Mutations in a minibinder against a GntR family transcriptional regulator

The target is a GntR family transcriptional regulator.

Target sequence: MLPFRVEIQPGASPYQQVIYAVKKAVVSGRLRPGDRFPSVRALSQELKINPNTAHKAVAALVEDGLLEVHPGVGTVVAAAPPADPAQRRALLGQEIEQLVVEARRLQLDLDDLKTALDEHWSRLGGTSEPSEPARSETPEEKP

Starting binder sequence: MTYEEIRAEVFRLMRKLMALDEEEEEESGRLSEELFAFLDEHFPEEEYGHPSITDEFFAEFLAEQ

Predicted structure:
Amino acid sequence: MLPFRVEIQPGASPYQQVIYAVKKAVVSGRLRPGDRFPSVRALSQELKINPNTAHKAVAALVEDGLLEVHPGVGTVVAAAPPADPAQRRALLGQEIEQLVVEARRLQLDLDDLKTALDEHWSRLGGTSEPSEPARSETPEEKP
Amino acid sequence: MTYEEIRAEVFRLMRKLMALDEEEEEESGRLSEELFAFLDEHFPEEEYGHPSITDEFFAEFLAEQ
Repeated sequence: MLPFRVEIQPGASPYQQVIYAVKKAVVSGRLRPGDRFPSVRALSQELKINPNTAHKAVAALVEDGLLEVHPGVGTVVAAAPPADPAQRRALLGQEIEQLVVEARRLQLDLDDLKTALDEHWSRLGGTSEPSEPARSETPEEKP
Repeated sequence: MTYEEIRAEVFRLMRKLMALDEEEEEESGRLSEELFAFLDEHFPEEEYGHPSITDEFFAEFLAEQ
């Protein structure tokens, strides 16, 4: 049984889908540093994908620093690398712009996007921000 | 078999798998089982303690492409 969930959809790159599923599992905390990662054989059999494709996905994750290959031990989840400033800029720039264009084509409101983002952020184990009561607008004490 | 003979056979099977189209699901499954059975025969996971000897061969295979 794989330690992460992915539904391989026909017509799209299976190895990109596996890469994304692993990234999602890492950010959600389902895969933690030092965890053992499934072999290419396990991936191929469980996802019903070509083992060459499964290996390419693992190799890409190793190159990205999310996995480490330890000879004689296998593949393990690596410590999260520092955020790449260029990747952050691309995400908040062109990738978000593409999302907004598509959302507008589908006649979604900005509130629809904000609601969906909030839900996915919470579900995927986003960093817990300090939660303060929404009372900063009303002073607790009155002289 | 020598290591080089094993490696050559593994790479031969990996090349066949690499050449398959997405719709050749049955042949992909058959070749995958053949590859993994071959690796298990020559590198039993319990004997070497390797959970992923397949990954090591794929890394070497791709480095040569």

All structures and binding effects described here are computed predictions, and none has been measured.

The first variant, V10F+M18N+F58E, changes the binder's first and third helices. The starting design has no reliable placement on the target, so the old residues have no assignable contacts. Is this a worse binder than its parent, the best design so far? Yes, it is predicted to bind worse. Its placement is also uncertain, and no single mutation can be blamed.

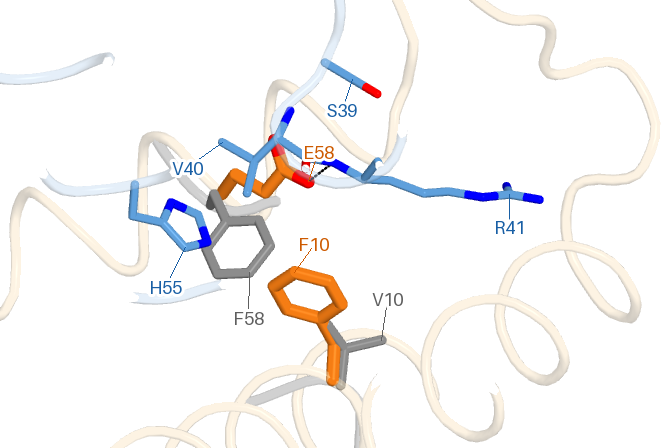
F58E and V10F near target S39, V40, R41 and H55, with the old binder laid onto the new pose, old side chains in gray, new ones in orange and target residues in blue. In every panel, a dashed line is a polar contact in that particular model; the text goes by what most predictions agree on, which may be fewer bonds.

H50F+D55L+F58Y changes the third helix, again at residues whose partners are unknown. Can this variant out-bind the parent? No, it falls short in the prediction. It finds no dependable position on the target, so contacts offer no explanation.

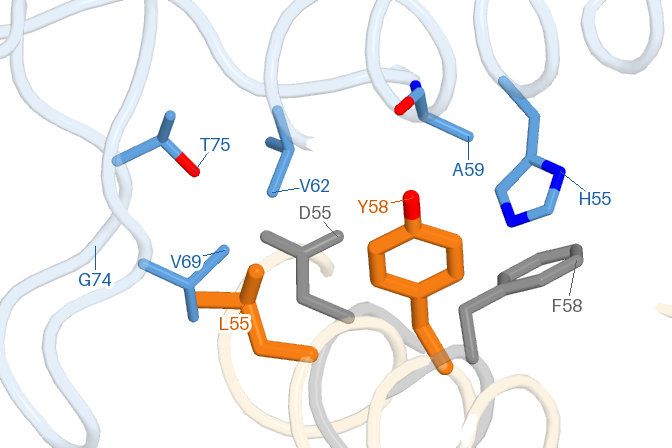
D55L and F58Y near target H55, A59, V62 and V69, with the old binder laid onto the new pose.

S52L replaces a small polar residue of the third helix, with no established contacts, by a larger hydrophobic one. Does S52L favor binding or disfavor it? It is predicted to disfavor it. Where the binder sits remains unresolved, and so does the reason.

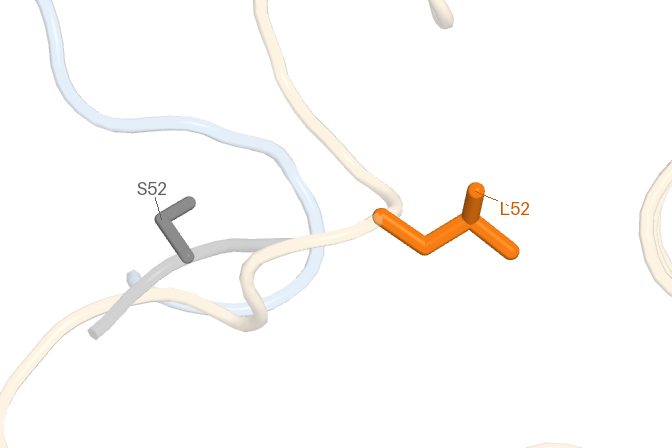
S52L, with the old binder laid onto the new pose and no target residue close enough to draw.

M18R puts a long, positively charged side chain in the first helix, where methionine has no known partner. Does M18R bring about stronger binding than the parent's? Yes, stronger binding is predicted, and this variant becomes the parent. The binder now has a credible placement, with R18 resting against target N52. Arginine's polar tip may suit the surroundings of that asparagine better than methionine does.

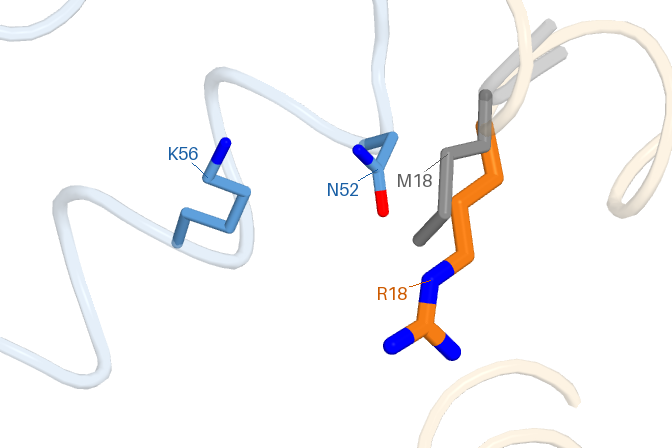
M18R with target N52 and K56.

F58Q removes a third-helix ring that nestles among target V40, P51, N52 and H55. After F58Q, how well does this binder bind? Probably less well than before, according to the prediction. The binder loses its defined placement, which suggests that a flexible, polar glutamine cannot supply the broad nonpolar surface that holds it against this patch.

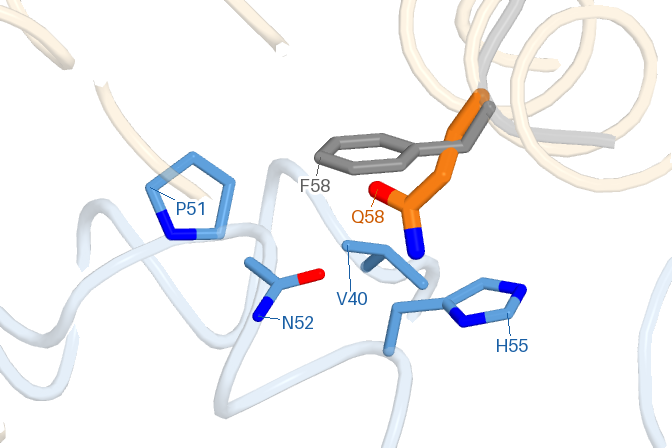
F58Q near target V40, P51, N52 and H55, with the variant laid onto the earlier design's pose.

S28A+P51D+A59S spans the second and third helices. Binder S28 grazes target I49 and N50, binder P51 lies against target G72, V73 and G74, and binder A59 has no lasting contact. Is the binder worse than the parent after these mutations? No, it is predicted to bind better, and all three are carried forward. The binder shifts: A28 settles against target N50, D51 meets target S39, and S59 brushes target H55. The new seating may fit better, but the gain cannot be assigned to any one mutation.

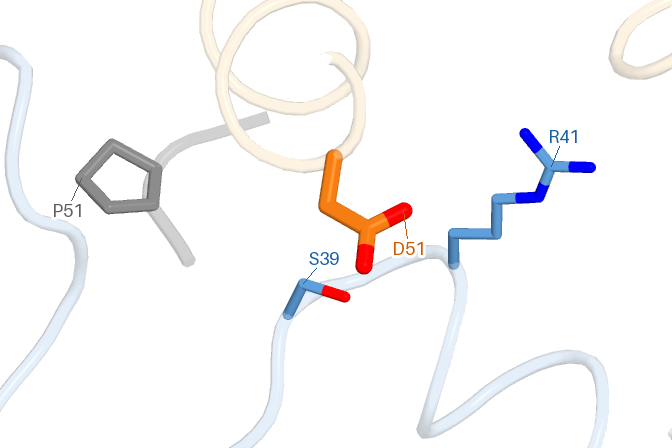
P51D near target S39 and R41, with the old binder laid onto the new pose.

R18F replaces the first-helix arginine, which in this parent only skims target N52. Can the R18F variant out-bind the parent? No, it is predicted to fall short. F18 does lie against N52, so fuller contact alone is not enough. Arginine's charge or reach probably suits this polar site better than a hydrophobic ring.

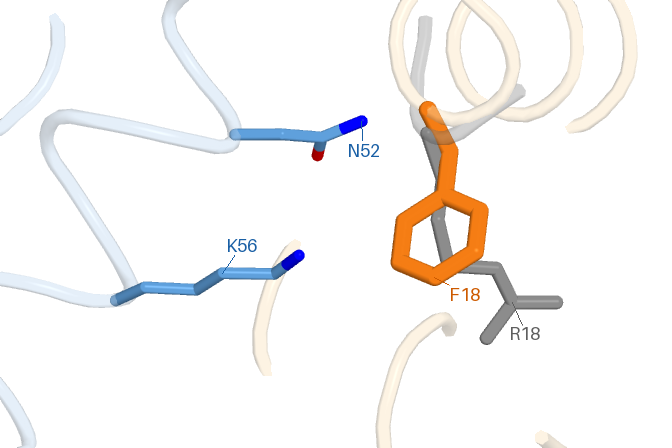
R18F with target N52 and K56.

D55L alters a third-helix aspartate that touches target S39 and V40 and forms a hydrogen bond to the V40 backbone. Does D55L favor binding or disfavor it? The prediction strongly disfavors it. No reliable placement remains. Leucine is similar in size, but its side chain cannot accept a hydrogen bond, so the backbone link is probably an important anchor.

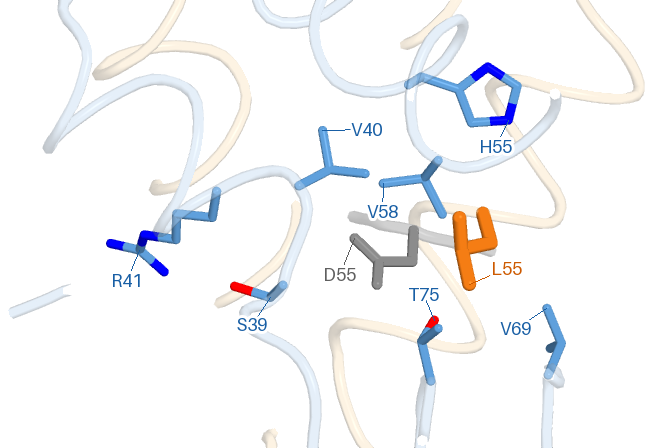
D55L with target residues including S39, V40, R41 and H55.

F58Q returns on the current parent, where the ring still contacts target V40, P51, N52 and H55. Does it bring about stronger binding in this setting? No, predicted binding weakens. The binder's position again becomes uncertain, suggesting that the shifted interface also relies on the ring.

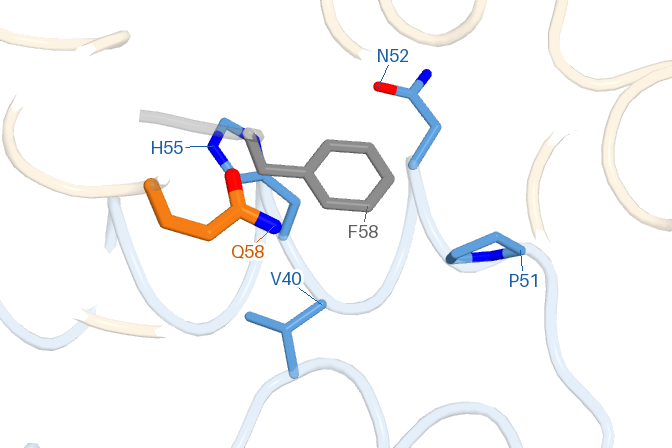
F58Q with target V40, P51, N52 and H55.

F61Y adds a hydroxyl to a third-helix ring that makes no sustained contact with the target. How well does the binder bind after F61Y? Probably about as well as before, by the prediction, so the parent stays. Y61 also fails to engage the target, which likely explains the tie. Binder D55 loses its contact with target S39 at no evident cost.

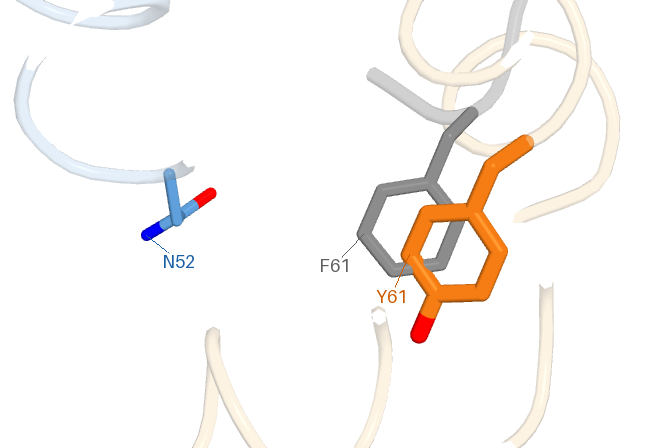
F61Y with target N52.

L62Y changes a leucine near the end of the third helix that leans on target H55. Is this a worse binder than the parent after L62Y? No, it is predicted to bind far better, and it becomes the new parent. Y62 keeps the H55 contact and adds a hydrogen bond to target N52. Tyrosine seems to serve both neighbors, offering a flat ring to the histidine and a hydroxyl to the asparagine.

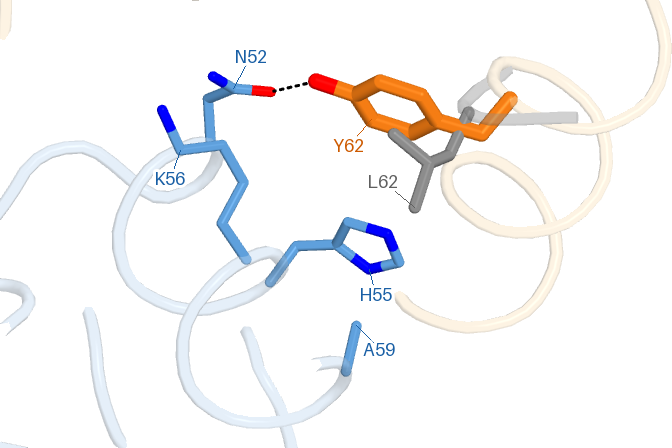
L62Y with target N52, H55, K56 and A59.

L17K+A28L+F36Y alters the first two helices. Binder L17 touches target N50 and P51 and hydrogen-bonds to N50 through its own backbone. Binder A28 also meets N50, while F36 covers target R41, S44, Q45 and P51. Can this variant out-bind the parent? No, it falls far short in the prediction. The binder no longer has a clear position. Added charge at 17, bulk at 28 or a hydroxyl at 36 could each disturb the fit, but their effects cannot be separated here.

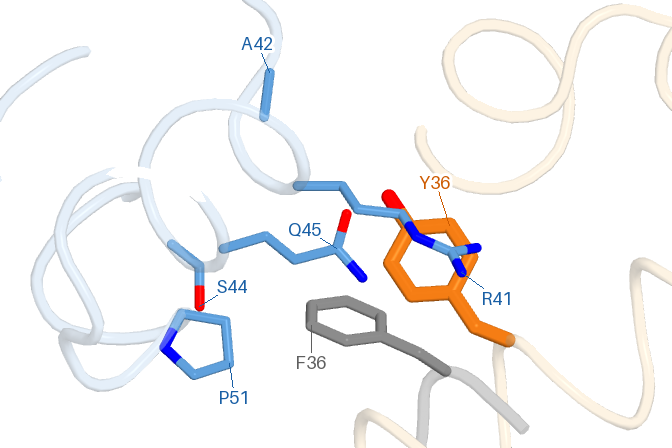
F36Y near target R41, S44, Q45 and P51, with the variant laid onto the earlier design's pose.

A28R puts a long, charged side chain in place of the second-helix alanine beside target N50. Does A28R favor binding or disfavor it? It disfavors binding as modelled. R28 reaches target K48, I49 and N50 and hydrogen-bonds to the K48 backbone, but binder L17 loses its packing against N50 and binder S32 leaves target P51. The larger residue may win its own contacts by keeping its neighbors from sitting close.

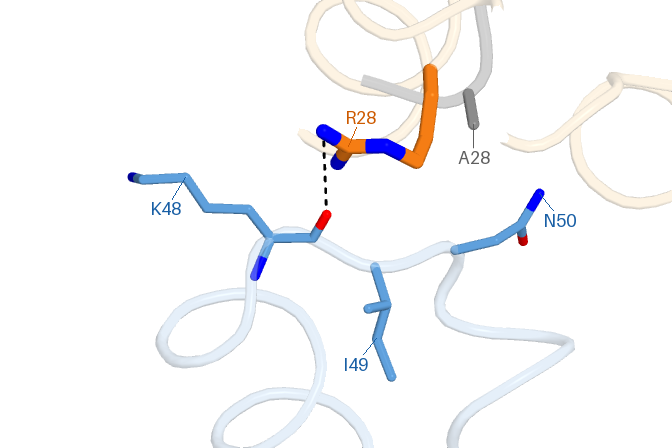
A28R with target K48, I49 and N50.

F36L shrinks the second-helix side chain that spans target R41, S44, Q45 and P51. Does F36L bring about stronger binding than the parent's? No, predicted binding weakens sharply. L36 touches the same residues, and there are new contacts nearby: binder L35 meets target P51, the backbone of binder L39 hydrogen-bonds to target R41, and binder D40 hydrogen-bonds to target Q45. However, binder L17 loses its hold on target N50 and P51 entirely. The smaller side chain may let the second helix settle differently at the first helix's expense.

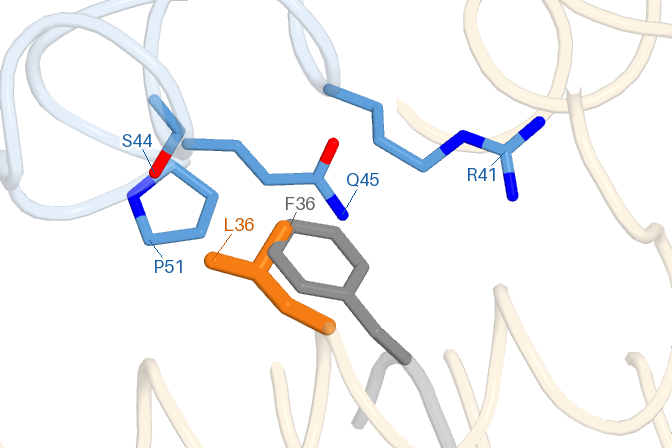
F36L with target R41, S44, Q45 and P51.

R18M+F58L+Y62L undoes two retained mutations and trims the ring at 58. In the parent, R18 touches target N52, F58 sits among target V40, P51, N52 and H55, and Y62 hydrogen-bonds to N52 while resting on H55. Is this a worse binder than the parent? Yes, it is predicted to bind far worse. M18 only grazes target N50 and N52, while L58 and L62 both lose N52 and keep their other partners. Binder A28 also parts from target N50, and binder D55 from target S39. A loosened grip around N52 is a plausible shared cause.

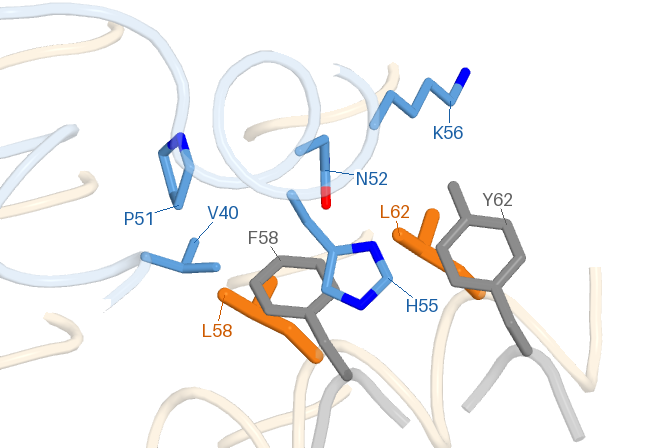
F58L and Y62L with target V40, P51, N52, H55 and K56.

H50T changes a third-helix histidine that has no consistent partner on the target. Can the H50T variant out-bind the parent? No, the prediction is a tie, and the parent is kept. T50 likewise makes no lasting contact, so the exchange probably matters little to the interface.

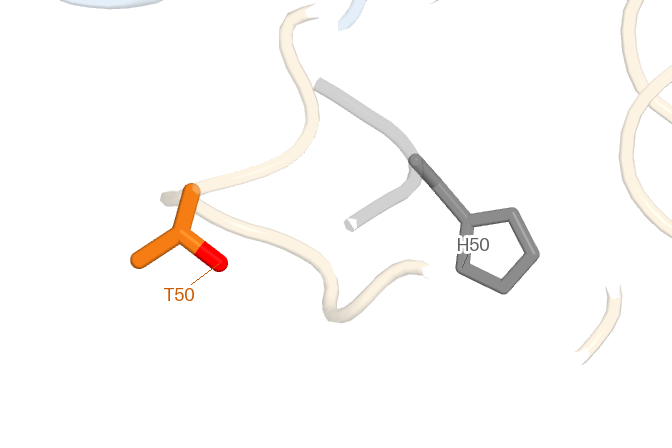
H50T, with the old binder laid onto the new pose and no target residue close enough to draw.

F58L, now on its own, puts a smaller hydrophobic residue where phenylalanine meets target V40, P51, N52 and H55. Does F58L favor binding or disfavor it? It is predicted to disfavor it heavily. L58 retains only V40. Hydrophobic character alone appears insufficient, and the ring's breadth is probably what bridges this patch.

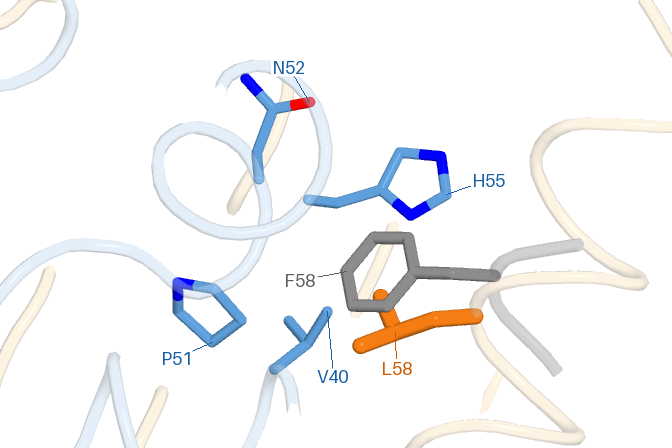
F58L with target V40, P51, N52 and H55.

L20H lies in the loop after the binder's first helix, where leucine makes glancing contact with target N50. Does L20H bring about stronger binding than the parent's? No, predicted binding roughly matches it, and the mutation is not kept. The H20 backbone hydrogen-bonds to N50, and binder D21 gains hydrogen bonds to target T53 and a salt bridge with target K56. These contacts do not explain the tie, though exposed polar bonds often do little more than replace bonds to water.

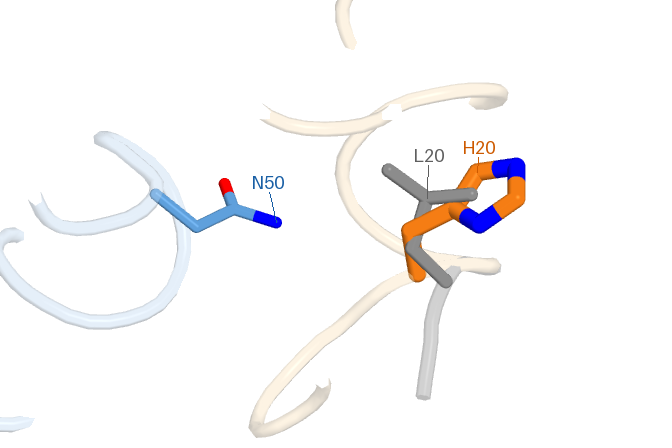
L20H with target N50.

The best design overall carries M18R+S28A+P51D+A59S+L62Y. It is predicted to bind far better than the starting design, and its interface is modelled with confidence.

Final binder sequence: MTYEEIRAEVFRLMRKLRALDEEEEEEAGRLSEELFAFLDEHFPEEEYGHDSITDEFFSEFYAEQ

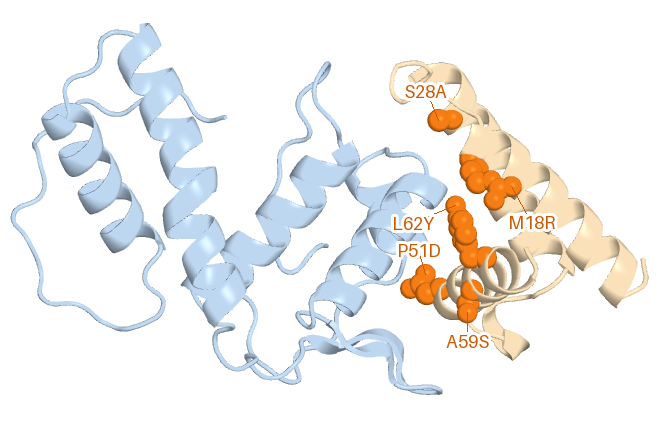
The whole final complex, with the target in pale blue, the binder in pale orange and side chains that differ from the start as orange spheres.

The predictions favor a binder that covers target S39 to Q45 and N50 to H55 with aromatic rings and well-placed hydrogen bonds. On the binder's third helix, they favor phenylalanine at 58 to bridge target V40, P51, N52 and H55, tyrosine at 62 to engage both N52 and H55, and aspartate at 55 to bond to the V40 backbone. On the second helix, phenylalanine at 36 is preferred against target R41, S44, Q45 and P51, and a small residue at 28 appears to suit the space by target N50. On the first, arginine at 18 is favored beside target N52, while L17 holds target N50 and P51, although it is never mutated alone. Binder D40 adds a salt bridge to target R41 whose value is untested.

The predictions argue against trading the rings at binder positions 36 and 58 for leucine, placing glutamine at 58, removing the hydrogen-bond acceptor at 55, making 18 hydrophobic or crowding 28. The single substitutions at binder positions 20, 50 and 61 leave predicted binding about the same. A new contact is no guarantee of a predicted gain, least of all when it displaces those the binder already makes around target N50 and P51.